Researcher: The target is a DUF6086 family protein from Actinomycetes, with this sequence: MSQYYEMDGETLWNPATGVSRLFLRQVADFEAELGLPSGIGPMTGDESELDAVAFGAFVKALSAWYQGLHHPVLRALSEGFVVAVLALADRAGTAWGEDVSDPQLRERVPELLRSMAR

The starting minibinder is: SNESPKEAAERLLRVMAASKITDPEVKKHVERAIKALVKAVKNPKVSPEEFLTMLDNFKDDYEEIVAAHPEYRDDAEEILEAFEEAVEAAIRAQ

The two are predicted to dock like this:
């Protein structure tokens, strides 16, 4: 069944199960890369609760990490996940725009939001 | 069909209300998807792409429901058809 990403009683994102499973695997990979919890909770009854404080810290760390990358292949491998996290941040009301100057990120986040069901 | 998005959403709600789906987890997911669509129909900022993604997600849920509960096939199919018609009405109205 499709899954839900929630914060404070609000549904932020309702992806298909396959999309959600891939996203959560990537979350775990980037938590390890950054050495930080994401604030994106495990699925319980097809629902993941986001912790606003931890998620805010993760968004800042991930965006700083990505914008500091020099290796073009690593940027290419990471960009899709970073865009998805920033789109989720936008839905959550988590401030991200002042920390992100990268023009690809600023272009792609609104584009992805058009396709993110809730 | 000539239905407005509002008319299509109301019909979807009636189709759901007439449904014999009783499994609590299935019912929870289907009702939540319908509620989200009914809300989205009223929001002019929801894009056609988002409506189409909602429909694709519901088609995936439909396949999972019928695989786990073959007895729900007829009810789930009626709901899917009504859901699809509501999405189409919403896209046409834009």
């Amino acid at each position: 069944m499709s899954q839900y990403y929630e914060m404070d009683g609000e549904t932020l994102w309702n992806p298909a199960t396959g999309v959600s499973r891939l996203f959560l695997r990537q979350v775990a990979d980037f938590e390890a890369e950054l050495g930080l919890p994401s604030g994106i909770g495990p699925m319980t009854g097809d629902e993941s609760e986001l912790d606003a404080v931890a998620f805010g810290a993760f968004v800042k760390a991930l965006s700083a990490w990505y914008q500091g990358l020099h290796h073009p292949v690593l940027r290419a491998l990471s960009e899709g996940f970073v865009v998805a996290v920033l789109a989720l941040a936008d839905r959550a009301g988590t401030a991200w725009g002042e920390d992100v100057s990268d023009p690809q990120l600023r272009e792609r986040v609104p584009e992805l939001l058009r396709s993110m069901a809730r | 069909s000539n239905e407005s998005p509002k008319e299509a959403a109301e019909r979807l709600l009636r189709v759901m209300a007439a449904s014999k789906i009783t499994d609590p987890e299935v019912k929870k997911h289907v009702e939540r998807a319908i509620k989200a669509l009914v809300k989205a129909v009223k929001n002019p900022k929801v894009s056609p792409e988002e409506f189409l993604t909602m429909l694709d997600n519901f088609k995936d849920d439909y396949e999972e429901i019928v695989a786990a509960h073959p007895e729900y096939r007829d009810d789930a199919e009626e709901i899917l058809e009504a859901f699809e018609e509501a999405v189409e009405a919403a896209i046409r109205a834009q």

Modeller: Every structure and binding outcome here is computed by a model, and none is measured.

Researcher: The first trial is Glu49Ser, in the binder's third helix. Glu49 rests against the target's Arg114 and forms a salt bridge with it. What happens?

Modeller: The mutation is predicted to weaken binding, so the starting design remains the template, the best design so far. Ser49 only grazes the target's Arg114 and Ser115. The lost contact may contribute, as may serine's weaker tendency to form a helix.

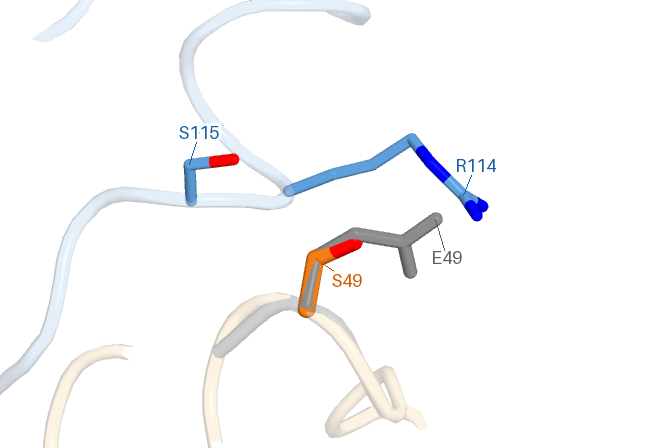
Glu49Ser beside the target's Arg114 and Ser115, with the old side chain in gray, the new one in orange and target residues in blue. The close-ups each come from a single predicted structure, whose polar contacts are dashed; some don't hold up in repeat predictions, and the text doesn't count them.

Researcher: What about Asp61Gly, further along that helix? Asp61 lies against the target's Met1 and hydrogen-bonds to Ser2, including its backbone.

Modeller: Predicted affinity falls, and the mutation is dropped. Gly61 hardly reaches Met1, and the bonds to Ser2 disappear. Glycine has no side chain to accept hydrogen bonds, which probably loosens the hold on the start of the target's chain.

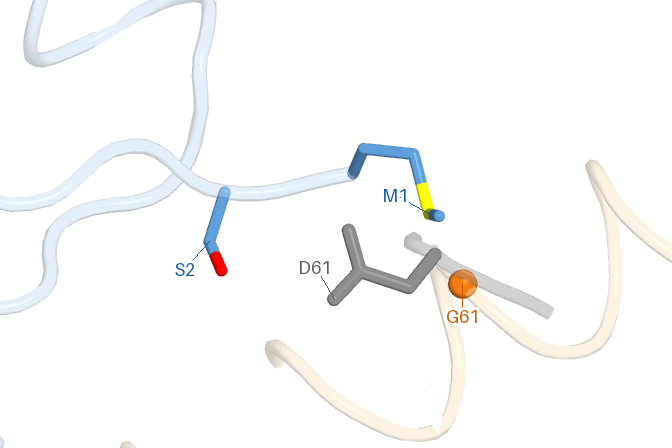
Asp61Gly with the target's Met1 and Ser2.

Researcher: In the binder's second helix, Ala33 just brushes the target's Tyr4. How does Ala33Glu fare?

Modeller: It outperforms the template in silico and replaces it. Glu33 hydrogen-bonds to the target's Ser2 and Tyr4, and the binder's His29 gains contacts with both, although the binder's Lys28 loses its salt bridge to the target's Glu47. The longer side chain seems to reach polar partners that alanine cannot use.

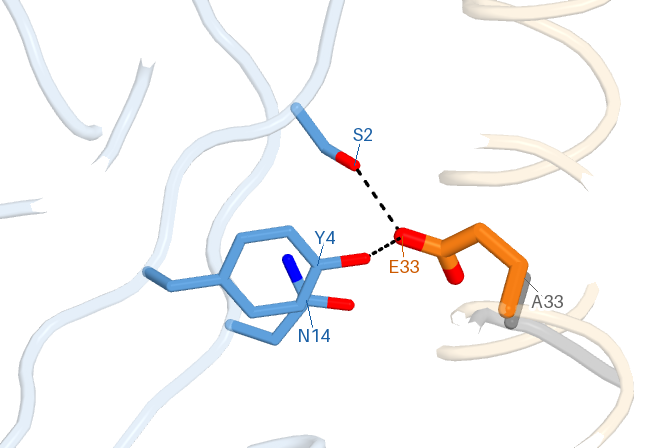
Ala33Glu with the target's Ser2, Tyr4 and Asn14.

Researcher: Next is Glu25Phe, in the same helix. Glu25 makes only glancing contact with the target's Met1.

Modeller: This design is more likely to bind, by the model, so Phe25 joins Glu33 in the template. The ring settles against the target's Met1 and Asp46. Methionine is a good partner for an aromatic ring, and removing a negative charge near Asp46 may also help.

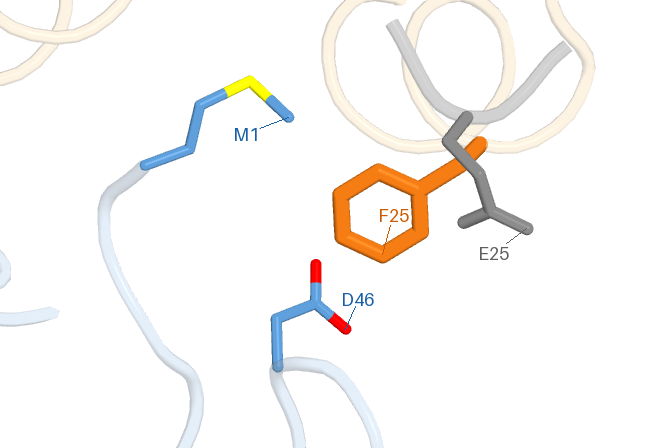
Glu25Phe with the target's Met1 and Asp46.

Researcher: Suppose the binder's Glu49, still paired with the target's Arg114, is changed by Glu49Leu?

Modeller: Predicted affinity is about the same, and the template keeps Glu49. Like serine, leucine only skims the target's Arg114 and Ser115, so the salt bridge looks dispensable here. Leucine suits a helix better than serine, which might explain the difference, though the two trials use different templates.

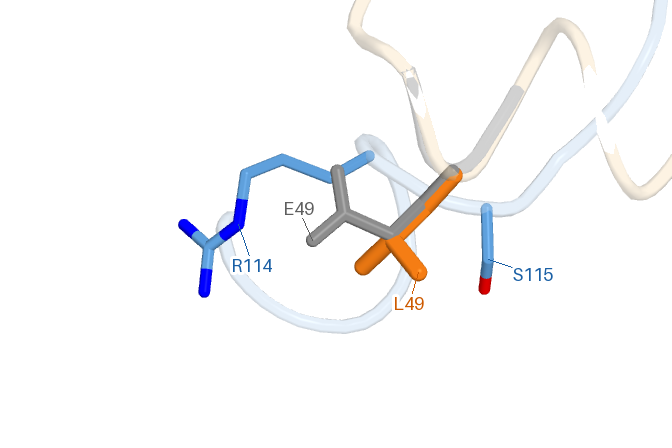
Glu49Leu with the target's Arg114 and Ser115.

Researcher: Ser47 sits in the binder's loop before the third helix, touching the target's Arg114 and hydrogen-bonding to its backbone. What does Ser47Pro do?

Modeller: It is predicted to strengthen binding, and the template now carries Glu25Phe/Ala33Glu/Ser47Pro. Pro47 still leans on Arg114 but gives up the hydrogen bond. The contacts do not explain the gain.

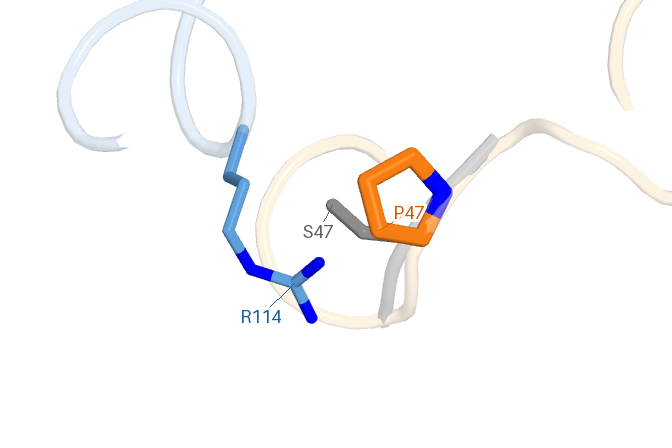
Ser47Pro with the target's Arg114.

Researcher: Then Glu50Val, in the third helix. Glu50 forms a salt bridge with the target's Arg91, lies across Met116 and Ala117, and shares a backbone-to-backbone hydrogen bond with Arg114.

Modeller: Predicted affinity falls sharply, so Glu50 stays. Of those contacts, Val50 keeps only the backbone bond. A short, branched side chain probably cannot stretch across the target's C-terminal residues.

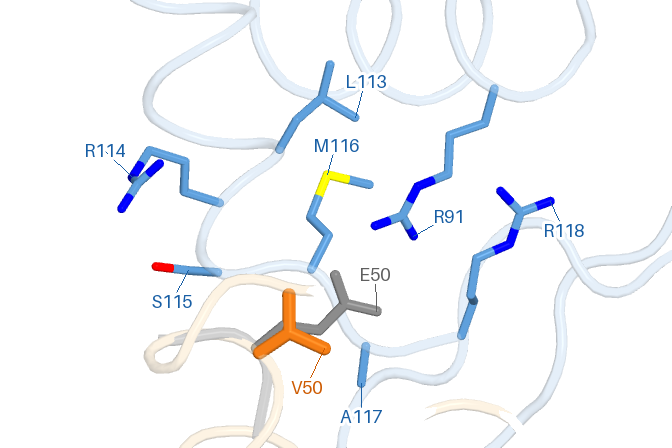
Glu50Val with the target's Arg91 and Leu113 through Arg118.

Researcher: The binder's Arg32, in the second helix, rests on the target's Tyr4, forms salt bridges with Glu6 and Glu47, and hydrogen-bonds to Thr11. What comes of Arg32Leu?

Modeller: It underperforms in silico by a wide margin and is set aside. Leu32 retains the Tyr4 contact but none of the polar ones, and the binder's His29 comes away from the target's Ser2 and Tyr4. Nonpolar contact alone seems inadequate beside these acidic strand residues.

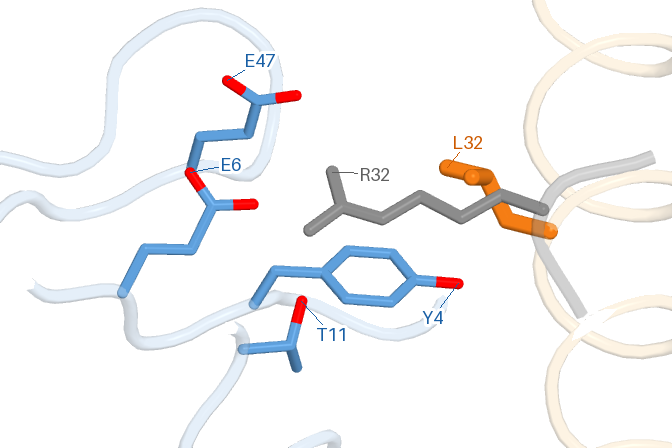
Arg32Leu with the target's Tyr4, Glu6, Thr11 and Glu47.

Researcher: And Arg32Trp, putting a large ring where arginine meets those four target residues?

Modeller: The variant is much less likely to bind, by the model, and the template is unchanged. No reliable bound arrangement emerges, so there are no new contacts to describe. Tryptophan presumably fails to replace arginine's charge and flexible reach.

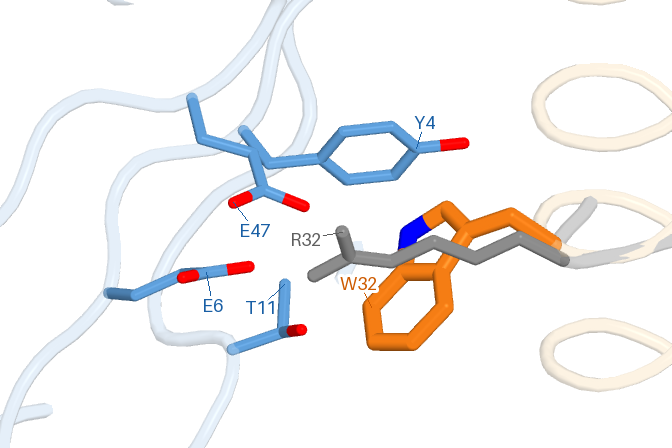
Arg32Trp laid onto the template's pose, with the target's Tyr4, Glu6, Thr11 and Glu47.

Researcher: How about Arg32Glu, reversing the charge that pairs with the target's Glu6 and Glu47?

Modeller: It is predicted to weaken binding greatly, and Arg32 is kept. Again the model cannot place the binder with confidence. Glutamate would probably repel those acids, and all three replacements are consistent with a need for positive charge here.

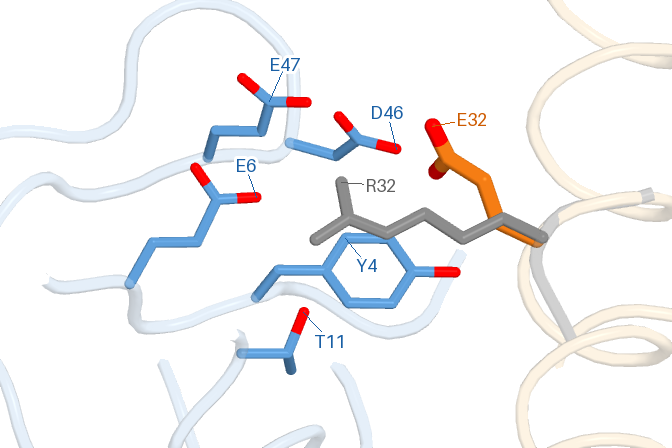
Arg32Glu laid onto the template's pose, with the target's Tyr4, Glu6, Thr11, Asp46 and Glu47.

Researcher: Back at the binder's Glu50, which pairs with the target's Arg91 and covers Met116 and Ala117, what does Glu50Tyr give?

Modeller: It performs about as well as the template in silico and is not adopted. Tyr50 loses the salt bridge but keeps the Arg114 backbone bond, still covers Met116 and Ala117, and hydrogen-bonds to the backbone of the target's Arg118. Set beside valine, this suggests that reach matters more than charge.

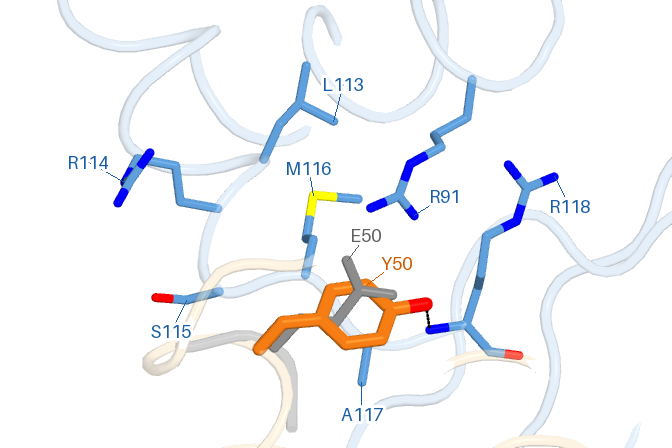
Glu50Tyr with the target's Arg91 and Leu113 through Arg118.

Researcher: In the binder's loop, Pro47 leans on the target's Arg114. What is the effect of Pro47Gly?

Modeller: Predicted binding is essentially unchanged, and Pro47 stays. Gly47 has no lasting contact with the target. The binder's Glu49 loses its salt bridge to Arg114, while its Glu50 and Lys39 gain bridges to the target's Arg118 and Glu10, which may compensate. Neither proline's rigidity nor its contact appears essential.

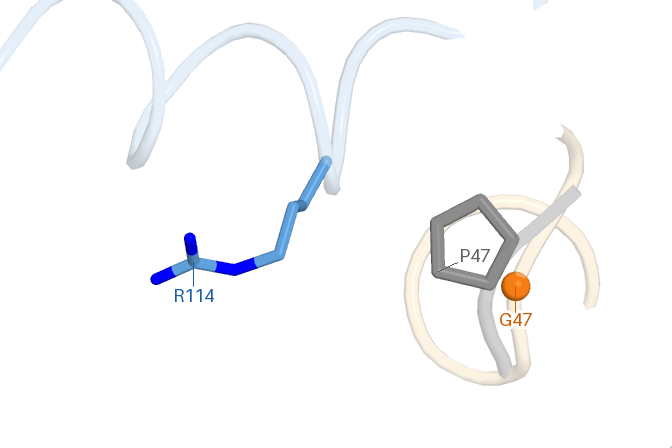
Pro47Gly with the target's Arg114.

Researcher: Midway along the third helix, the binder's Asn57 hydrogen-bonds to the backbone of the target's Asn14 and touches Ala16. What about Asn57Leu?

Modeller: Predicted affinity drops steeply, so the template keeps asparagine. Leu57 sits against Asn14 and Ala16 without the hydrogen bond, and the binder's His29 loses the target's Ser2 and Tyr4. Leucine has a similar size but probably covers a backbone polar group without offering it a partner.

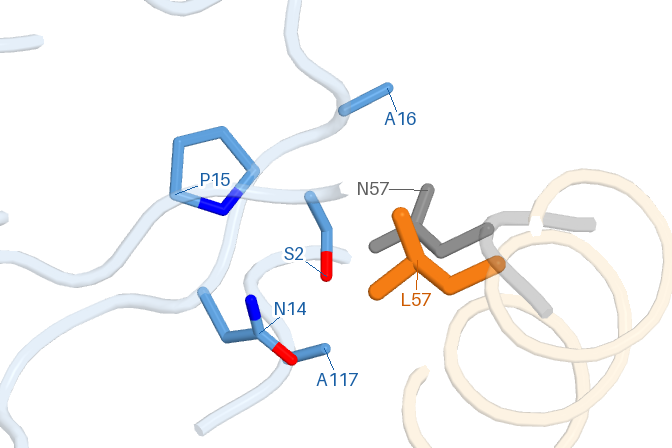
Asn57Leu with the target's Ser2, Asn14, Pro15, Ala16 and Ala117.

Researcher: Asp61His changes the binder residue that touches the target's Met1 and hydrogen-bonds to Ser2. How does it compare?

Modeller: It is far less likely to bind, by the model, and is discarded. The predicted placement is too uncertain to read contacts from. Histidine, like glycine, lacks the carboxylate that holds Ser2, and its ring may also crowd the site.

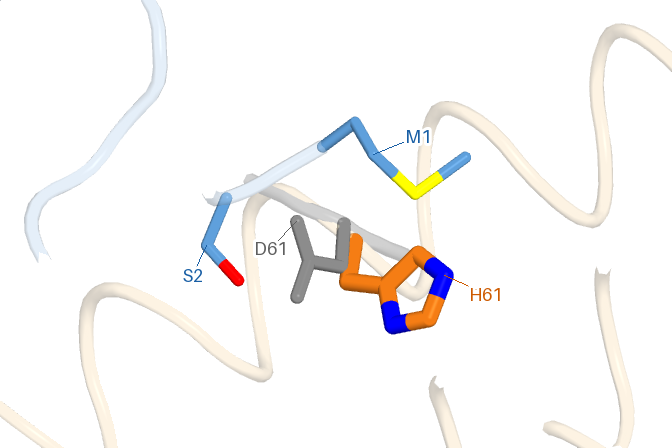
Asp61His with the target's Met1 and Ser2.

Researcher: In the second helix, the binder's His29 nestles against the target's Met1, Ser2 and Tyr4, with hydrogen bonds to Ser2 and Asp46. What happens with His29Glu?

Modeller: The variant underperforms badly in silico, so His29 remains. The model settles on no dependable complex. Glutamate would remove the ring and put a negative charge beside Asp46, and either could disrupt the fit.

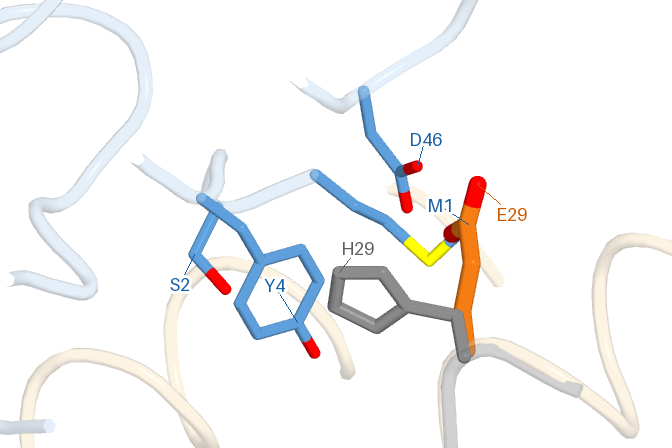
His29Glu laid onto the template's pose, with the target's Met1, Ser2, Tyr4 and Asp46.

Researcher: Glu50Asp keeps the charge but shortens the binder side chain that reaches the target's Arg91, Met116 and Ala117. What is the prediction?

Modeller: Binding is predicted to weaken markedly, and the mutation is not carried forward. Asp50 scarcely meets the target's Arg114 and loses the other contacts, including the backbone bond. The binder's Pro47 and Glu49 also let go of Arg114. As with valine and tyrosine, length seems to count for more than charge.

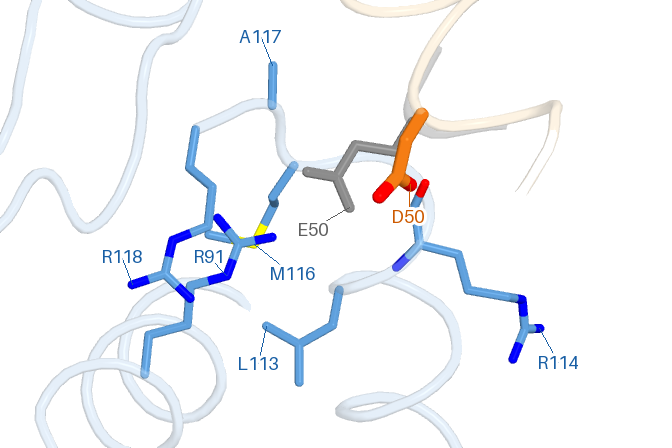
Glu50Asp with the target's Arg91, Leu113, Arg114, Met116, Ala117 and Arg118.

Researcher: The binder's Val26, in the second helix, has only marginal contact with the target's Met1. And Val26Ala?

Modeller: Predicted affinity falls, leaving the template as it is. Ala26 makes no steady contact with the target, and the binder's His29 loses its hold on the target's Ser2 and Tyr4. Valine may act indirectly, supporting the histidine one helical turn away.

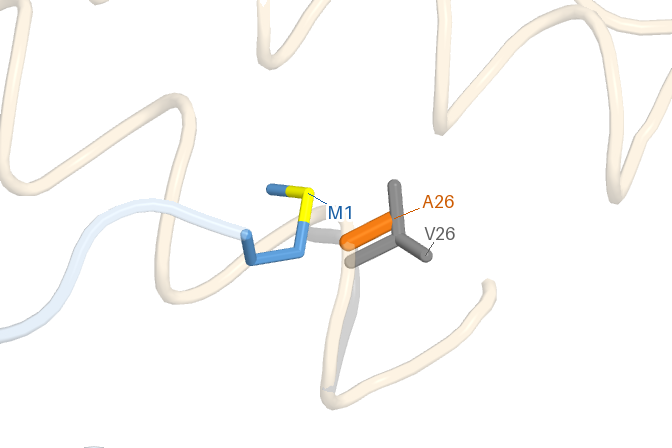
Val26Ala with the target's Met1.

Researcher: His29Tyr offers a different ring where the binder's histidine touches the target's Met1, Ser2 and Tyr4 and bonds to Ser2 and Asp46. How does it do?

Modeller: It is much less likely to bind, by the model, and is not kept. Tyr29 still touches Met1 and Tyr4, hydrogen-bonds to Asp46 and reaches Ser2 through its backbone. It also lies against Asp46, a contact the binder's Phe25 loses. The larger ring may disturb a close fit, but the contacts hardly account for so large a fall.

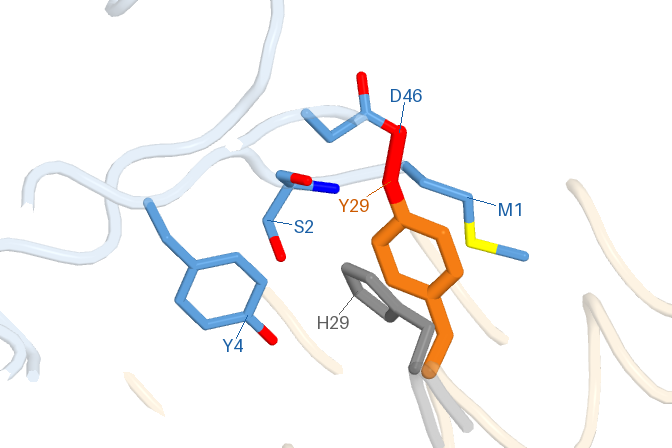
His29Tyr with the target's Met1, Ser2, Tyr4 and Asp46.

Researcher: Which design is best overall?

Modeller: The template with Glu25Phe/Ala33Glu/Ser47Pro. It far outperforms the starting design in silico, and the model is confident of its interface. Its sequence is: SNESPKEAAERLLRVMAASKITDPFVKKHVEREIKALVKAVKNPKVPPEEFLTMLDNFKDDYEEIVAAHPEYRDDAEEILEAFEEAVEAAIRAQ

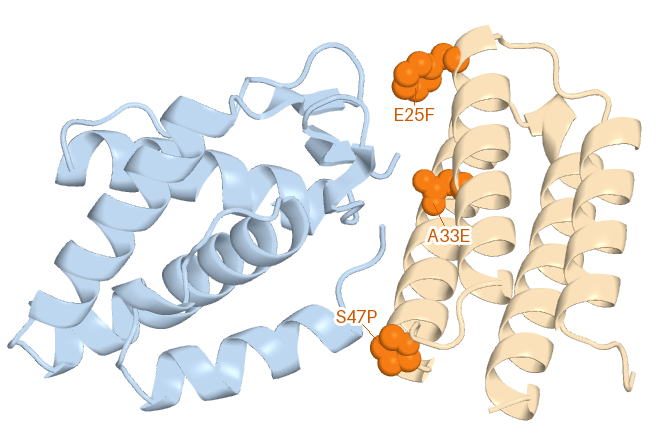
The whole final complex, with the target in pale blue, the binder in pale orange and the side chains that differ from the start as orange spheres.

Researcher: So what does this target want from a binder?

Modeller: The predictions favor two helices that hold both ends of the target's chain. On the binder's second helix, they favor Arg32 facing the target's Glu6 and Glu47, and the compact polar ring of His29 between Ser2, Tyr4 and Asp46. An aromatic ring at binder position 25 against the target's Met1 helps, as does glutamate at 33 within reach of Ser2, while Val26 appears to lend support.

On the third helix, they favor Asn57 and Asp61, small polar side chains that hydrogen-bond to the target's backbone at Asn14 and Ser2. Binder position 50 needs a side chain long enough to cover the target's Met116 and Ala117, and glutamate or tyrosine serves. Positions 47 and 49 are more forgiving, accepting proline or glycine and glutamate or leucine respectively, though serine is disfavored at both.

The predictions argue against removing the positive charge at binder position 32, putting an acid or a larger ring at 29, shortening 26 or 50, or giving up the backbone hydrogen bonds made by 57 and 61.